The nanobody covered a largely helical surface of bacterial dihydroneopterin triphosphate 2'-epimerase, where two helical stretches and the loop between them displayed phenylalanines among charged and polar side chains. All structures here were modelled, so every effect on binding is a prediction and not a measurement.

Target sequence: MGTIKLKKIRARTIIGCMGIERVEKQDILINLEVKYDSTKASLSDNVEDSLNYKDLEGKVVEFVENSDFHILERLSRAILEFILQDSRIKWSSIEIEKPKALKFCDTVSYSITSDDI

Starting nanobody: EVQLVESGGGLVQAGGSLRLSCVASGISISGHILAWYRQPPGNERDWVATIFRKANFYADSVKGRFTVSRDNAKNTLYLQMNSLEPEDTATYYCWDFDHDIWGQGTLVTVSS

This is the structural model for those sequences.
């Protein structure tokens, strides 16, 4: 099993329960890890045997930017279940950060893995 | 009470088209993450397409040939299948991620 890590994927979405949060998009950061059987790709040096992480990034951003969930737990679970539709992905971990959500810390985040769902 | 029912499957020649429908009852599908899967004979269930709001996503094997859509007023999910190939032969299922509910399936057979 190999792991692809997409670090600090930038997206803008409606997220949160407060009145302004329901109408103004917020910047979020998404840290995503996926495990797939990379044995063939690692032996062949052939991109066709690899999981296309550019395609994965694009699908995640498009999914998130069309969402309007209220809480990070729901958004994180939705993204995880969405990406796991690709049967090549055997395990995944997601963390979503809201960098501007709190006054007294740099960020707040929520993490979940495919083991938790 | 909550139910998804697929229809529109059948026998079609290669190169042909079919439109599948998935009618929901007992729930509204508006705003839900909805998907089509297929299970070829003797094989595991494979993802085909997902619709979420205005975003549509497709497996590589069907991109450009299949179109997922929905009609919220009819509470119905659609799959338009064009340029069908024998490899598209499968039982097609709709799935509502929000409720983890599957339909019973509709068989599509593509002959050469």
């Amino acid at each position: 099993m190999g792991t692809i890590k997409l670090k600090k994927i930038r997206a803008r979405t409606i997220i949160g329960c407060m009145g302004i949060e329901r109408v103004e998009k917020q910047d979020i950061l998404i840290n995503l890890e996926v495990k797939y059987d990379s044995t063939k790709a690692s032996l062949s040096d052939n991109v066709e045997d690899s999981l296309n992480y550019k395609d994965l990034e694009g699908k995640v951003v498009e999914f998130v930017e069309n969402s309007d969930f209220h809480i990070l737990e729901r958004l994180s679970r939705a993204i995880l279940e969405f990406i796991l539709q690709d049967s090549r992905i055997k395990w995944s971990s997601i963390e979503i950060e809201k960098p501007k959500a709190l006054k007294f810390c740099d960020t707040v985040s929520y993490s979940i893995t495919s083991d938790d769902i | 009470e909550v139910q998804l029912v697929e229809s529109g499957g059948g026998l079609v020649q290669a190169g042909g088209s079919l439109r599948l429908s998935c009618v929901a009852s007992g729930i509204s599908i508006s705003g839900h993450i909805l998907a089509w899967y297929r299970q070829p004979p003797g094989n595991e269930r494979d993802w085909v397409a997902t619709i979420f709001r205005k975003a549509n996503f497709y497996a590589d094997s069907v991109k450009g040939r299949f179109t997922v859509s929905r009609d919220n007023a009819k509470n119905t999910l659609y799959l338009q299948m064009n340029s069908l190939e024998p490899e598209d032969t499968a039982t097609y299922y709709c799935w509502d991620f929000d409720h983890d509910i599957w339909g019973q399936g509709t068989l599509v057979t593509v002959s050469s």

Residues are numbered sequentially along each chain. At the outset, the binder's CDR1 met target F63 through I33, while CDR2 spread across the target from K59 to F69 and reached F82. CDR3 lay against target R74, A78 and E81, and the binder's W47 and T50 hydrogen-bonded to target Q85. Each variant was made from the best design so far, called the parent.

The I33A, K54Y form was predicted to perform far worse against the target than the parent. Binder I33 had rested on target F63, whereas K54 in CDR2 had only grazed target N66. The variant could not be placed reliably on the target, so its contacts were unknown, and neither mutation could be blamed alone.

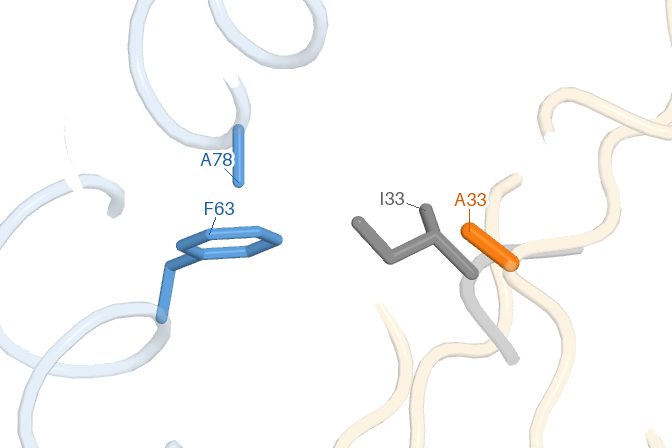
I33A beside target F63 and A78, with the old side chain gray, the new one orange and target residues blue. These views use one predicted model apiece and draw its polar contacts as dashes; the discussion ignores those that don't recur across predictions.

The T50Y, F97K variant was dropped, with far weaker predicted binding. In the parent, T50 had touched target F82 as well as bonding to Q85, and F97 had lain against target R74, A78 and E81. No dependable model emerged. Crowding at position 50 or an unwelcome charge at 97 could each have been responsible.

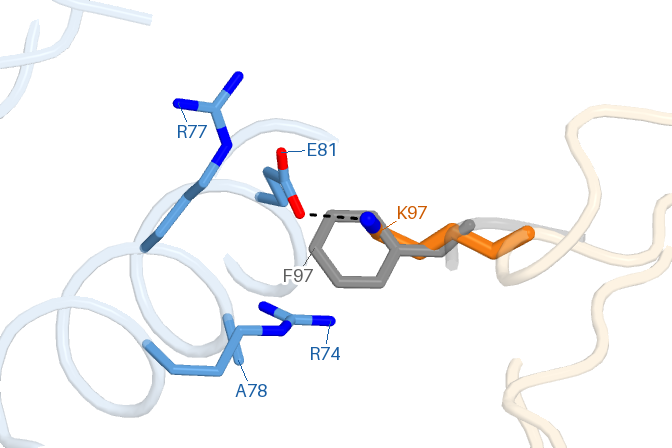
F97K with target R74, R77, A78 and E81.

R53G probably left the binder holding less tightly, according to the prediction. This CDR2 arginine had leaned on target N66 and formed a salt bridge with D68, while glycine merely brushed N66. New contacts from binder Y37 and the F52 backbone apparently did not make up for the missing side chain.

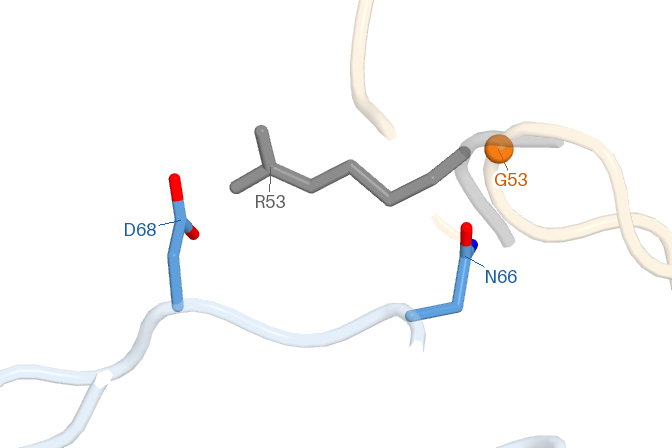
R53G near target N66 and D68.

The binder with I33L and F57Y was expected to bind less avidly than the parent. Leucine still met target F63, but the CDR2 tyrosine kept only target F63 and F82, giving up K59 and E62. The salt bridge from binder D98 to target R74 also disappeared. These losses may have outweighed new hydrogen bonds to target N66.

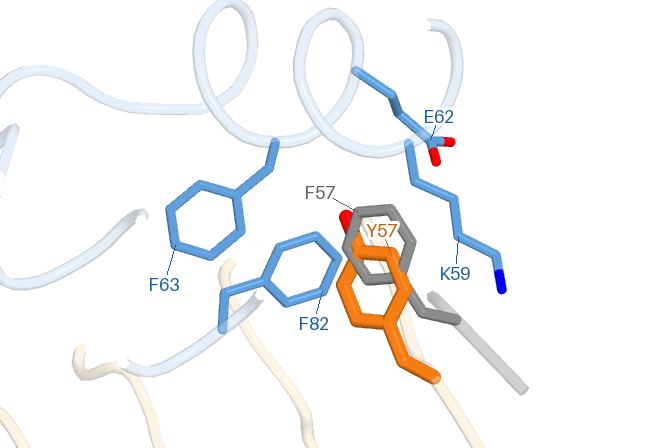
F57Y among target K59, E62, F63 and F82.

With F52W and A55S, both in CDR2, the binder was predicted to underperform the parent. Tryptophan retained target F63, S67 and F69, added N66 and hydrogen-bonded to the F63 backbone. Serine formed hydrogen bonds with target E62 and N66, which alanine had simply touched. These richer contacts did not explain the decline.

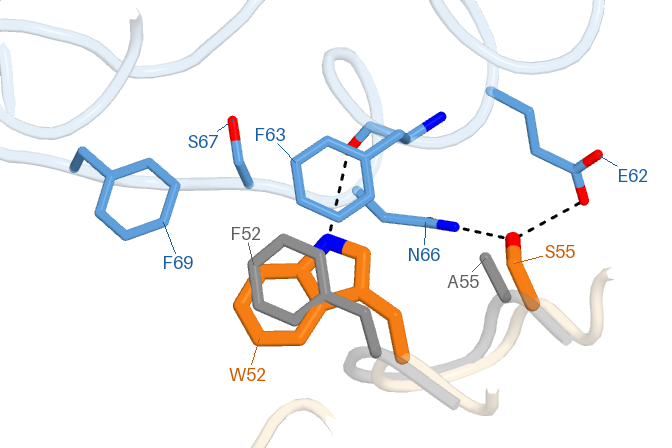
F52W and A55S with target E62, F63, N66, S67 and F69.

With F97Y and D98G in CDR3, the computed affinity fell. Tyrosine kept target E81 but lost R74 and A78, and glycine gave up the salt bridge to R74 without finding a lasting contact of its own. Either mutation could have loosened the loop's hold on this helix.

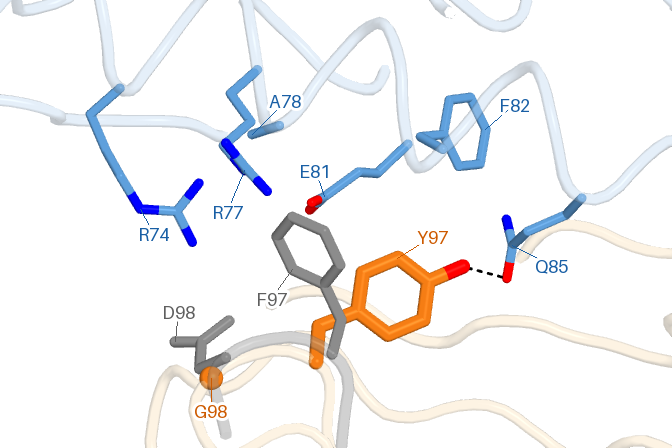
F97Y and D98G with target R74, R77, A78, E81, F82 and Q85.

Against the target, the I33F form was predicted to perform far better than the parent, and it became the new parent. Isoleucine had reached only target F63, but phenylalanine also met A78, E81, F82 and Q85. Its broad, nonpolar ring seemed to fill the space between the two helical stretches. Binder F97 gained target F69 and R77, and binder W95 reached target E81, although the D98 salt bridge and the contact between binder T50 and target F82 were lost.

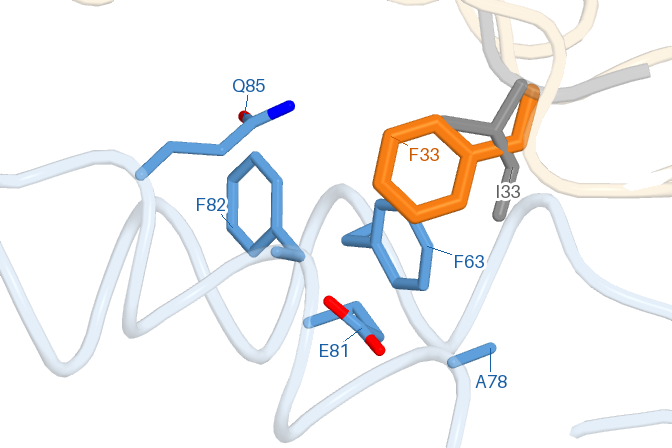
I33F among target F63, A78, E81, F82 and Q85.

The F52I, D98E variant was kept, with better predicted binding, and both mutations joined I33F in the parent. Isoleucine retained target F63 and S67 and exchanged F69 for N66. Binder E98 preserved the backbone hydrogen bond that D98 had by then made to target R74, and also reached target F69, plausibly through its longer side chain. Binder T50 regained target F82. The gain could be credited only to the pair.

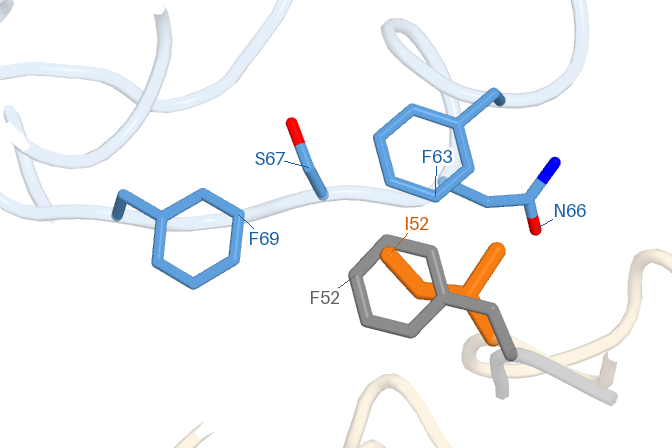
F52I with target F63, N66, S67 and F69.

F33H with A55S probably left the binder far less tightly bound, as computed. Binder F33 had spanned the helices and A55 had touched target E62 and N66, but the variant had no trustworthy placement. Histidine may have been too polar for a site lined by target F63 and F82, though serine could also have contributed.

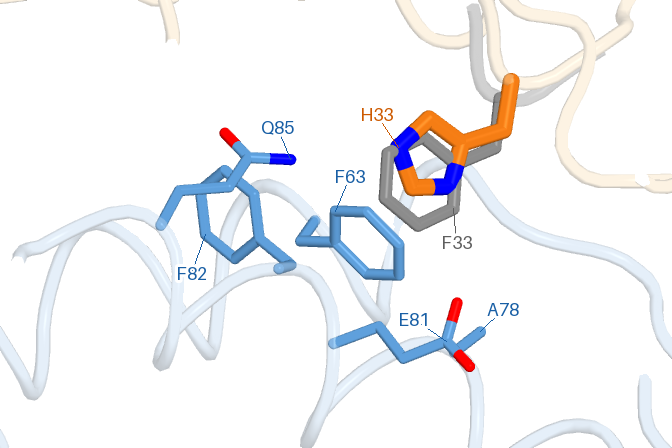
F33H with target F63, A78, E81, F82 and Q85.

The binder with A55L was expected to bind less avidly than the parent. Leucine touched target E62 and N66 just as alanine had, yet binder T50, I52 and F57 lost contact with target F82, N66 and F63, respectively. The extra bulk appeared to lift neighboring parts of CDR2 from the surface.

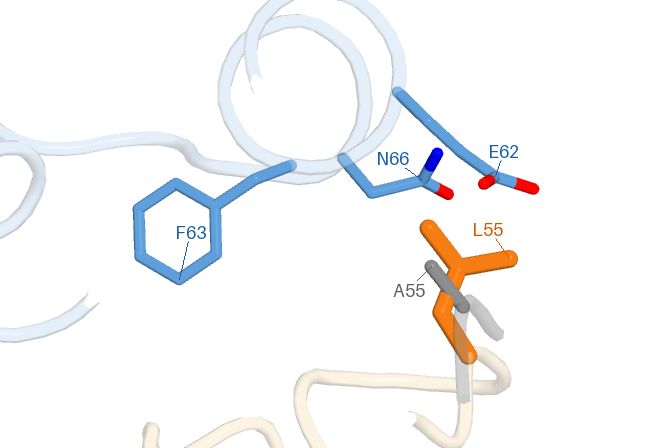
A55L beside target E62, F63 and N66.

The binder with F97I was predicted to underperform the parent by a wide margin. The CDR3 ring had covered target F69, R74, R77, A78 and E81, and with isoleucine no reliable complex was found. Hydrophobicity alone seemed insufficient, perhaps because a flat ring can lie along arginine side chains as a short, branched group cannot.

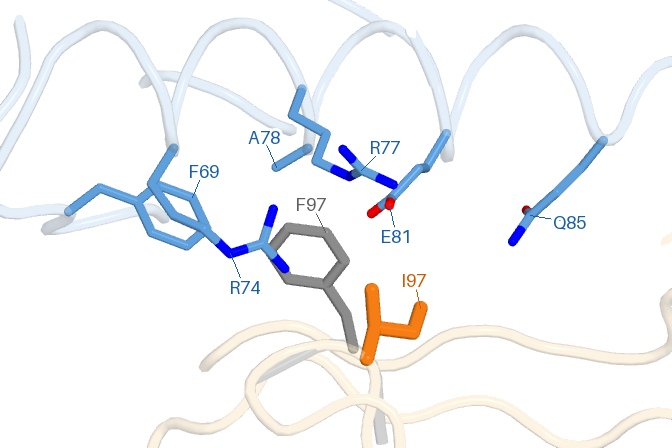
F97I with target F69, R74, R77, A78, E81 and Q85.

With A35L in CDR1, the modelled affinity fell. Alanine had scarcely reached target Q85, and leucine pressed against it. However, binder F33 lost its contact with that glutamine, binder Y37 lost its hydrogen bond to it, and T50 parted from target F82. The new contact apparently displaced more useful ones.

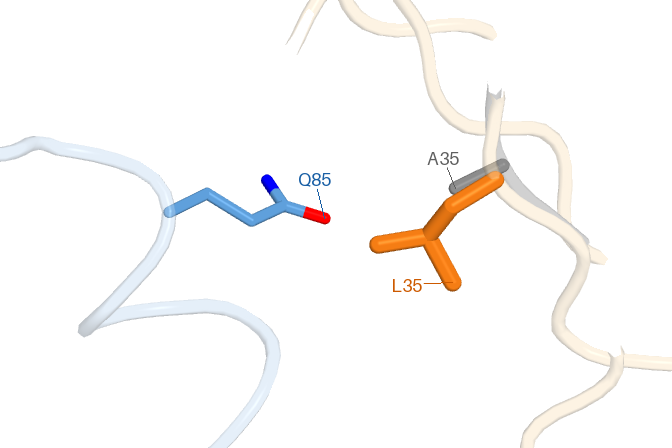
A35L next to target Q85.

The F33K form was predicted to fare far worse against the target than the parent. The ring's contacts with target F63, A78, E81, F82 and Q85 had no known replacements, because the variant's position was uncertain. Lysine might in principle pair with E81, but a flexible, charged chain probably suited the neighboring phenylalanines poorly.

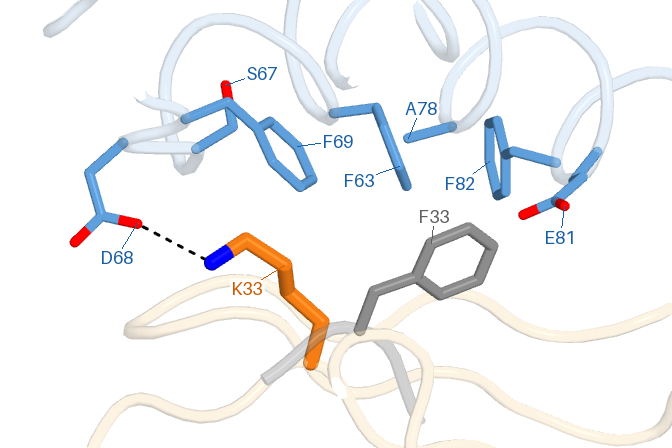
F33K with target F63, S67, D68, F69, A78, E81 and F82.

The F33V variant was discarded, with far weaker predicted binding. Valine reached only target F63, like the original isoleucine. Binder F97 lost target F69 and R77, and binder E98 traded its backbone hydrogen bond to target R74 for a salt bridge. This near reversal of I33F suggested that the ring at position 33 also helped seat CDR3.

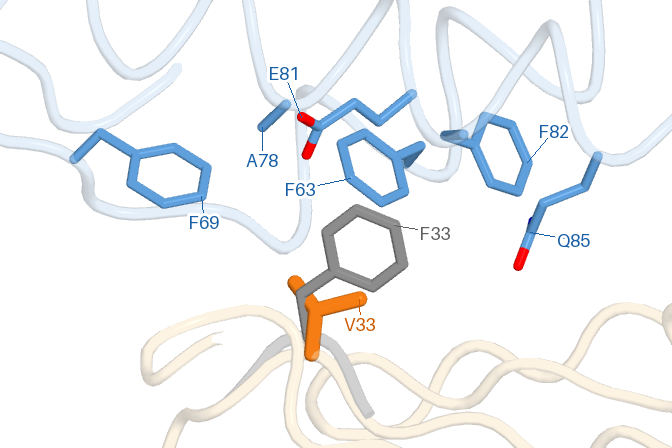
F33V with target F63, F69, A78, E81, F82 and Q85.

By prediction, F57N with F97V probably left the binder holding far less tightly. Binder F57 had covered target K59, E62, F63 and F82, while F97 had occupied the patch around target A78. No credible arrangement was obtained. Both replacements were smaller and likely sacrificed packing, but their effects could not be separated.

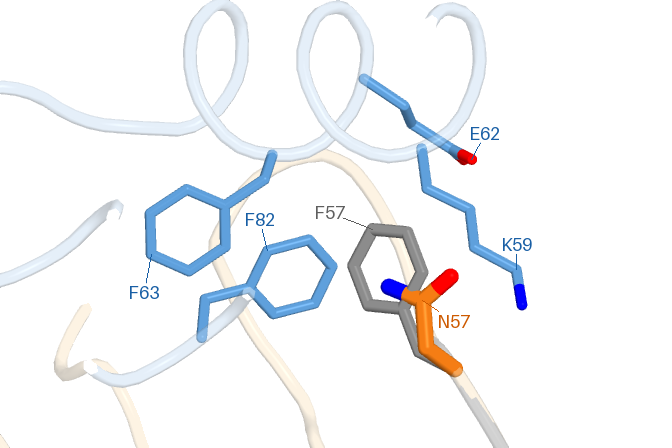
F57N, with the variant laid onto the parent's pose, beside target K59, E62, F63 and F82.

The binder with R53K and F57W was expected to bind about as avidly as the parent, which was retained. Lysine stayed against target N66, replacing arginine's hydrogen bond to that residue's backbone with a salt bridge to target D68. Tryptophan covered the same residues as phenylalanine, and binder K63 no longer lay near the like charge of target K59. These conservative mutations may each have been neutral, or may have offset one another.

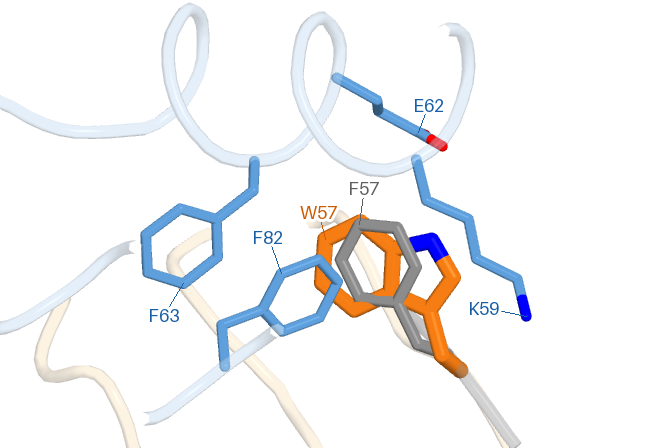
F57W among target K59, E62, F63 and F82.

The best design overall carried I33F, F52I and D98E. Its interface was modelled with confidence, and it was predicted to bind far better than the starting nanobody.

Final sequence: EVQLVESGGGLVQAGGSLRLSCVASGISISGHFLAWYRQPPGNERDWVATIIRKANFYADSVKGRFTVSRDNAKNTLYLQMNSLEPEDTATYYCWDFEHDIWGQGTLVTVSS

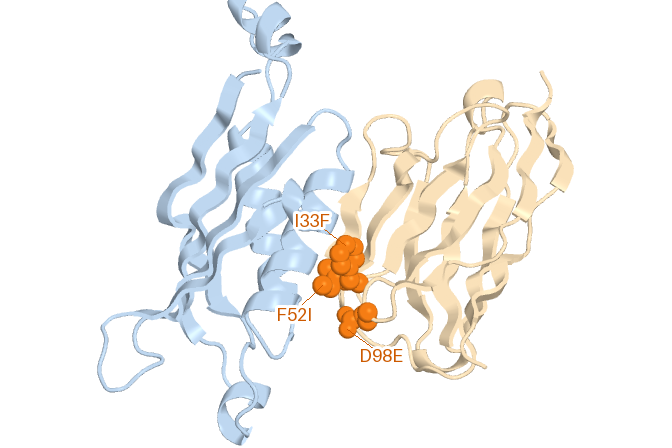
The final complex, with the target pale blue, the binder pale orange and the side chains introduced by I33F, F52I and D98E as orange spheres.

For this target, the predictions favored a binder built around aromatic side chains. Phenylalanine at 33 linked target F63 to the helix bearing A78 through Q85, and phenylalanine at 97 covered the patch around target F69, R74 and R77. At 57, phenylalanine lay over target F63 and F82, and tryptophan was tolerated alongside R53K.

Around this core, the predictions favored a long, basic side chain at binder position 53 near target N66 and D68, the pairing of I52 with E98, and small residues at 35 and 55. The best design also had hydrogen bonds from binder Y37, W47 and T50 to target Q85. The changes to avoid were aliphatic or charged replacements for the ring at 33, loss of the ring at 97, and added bulk at 35 or 55 that cost neighboring residues their contacts.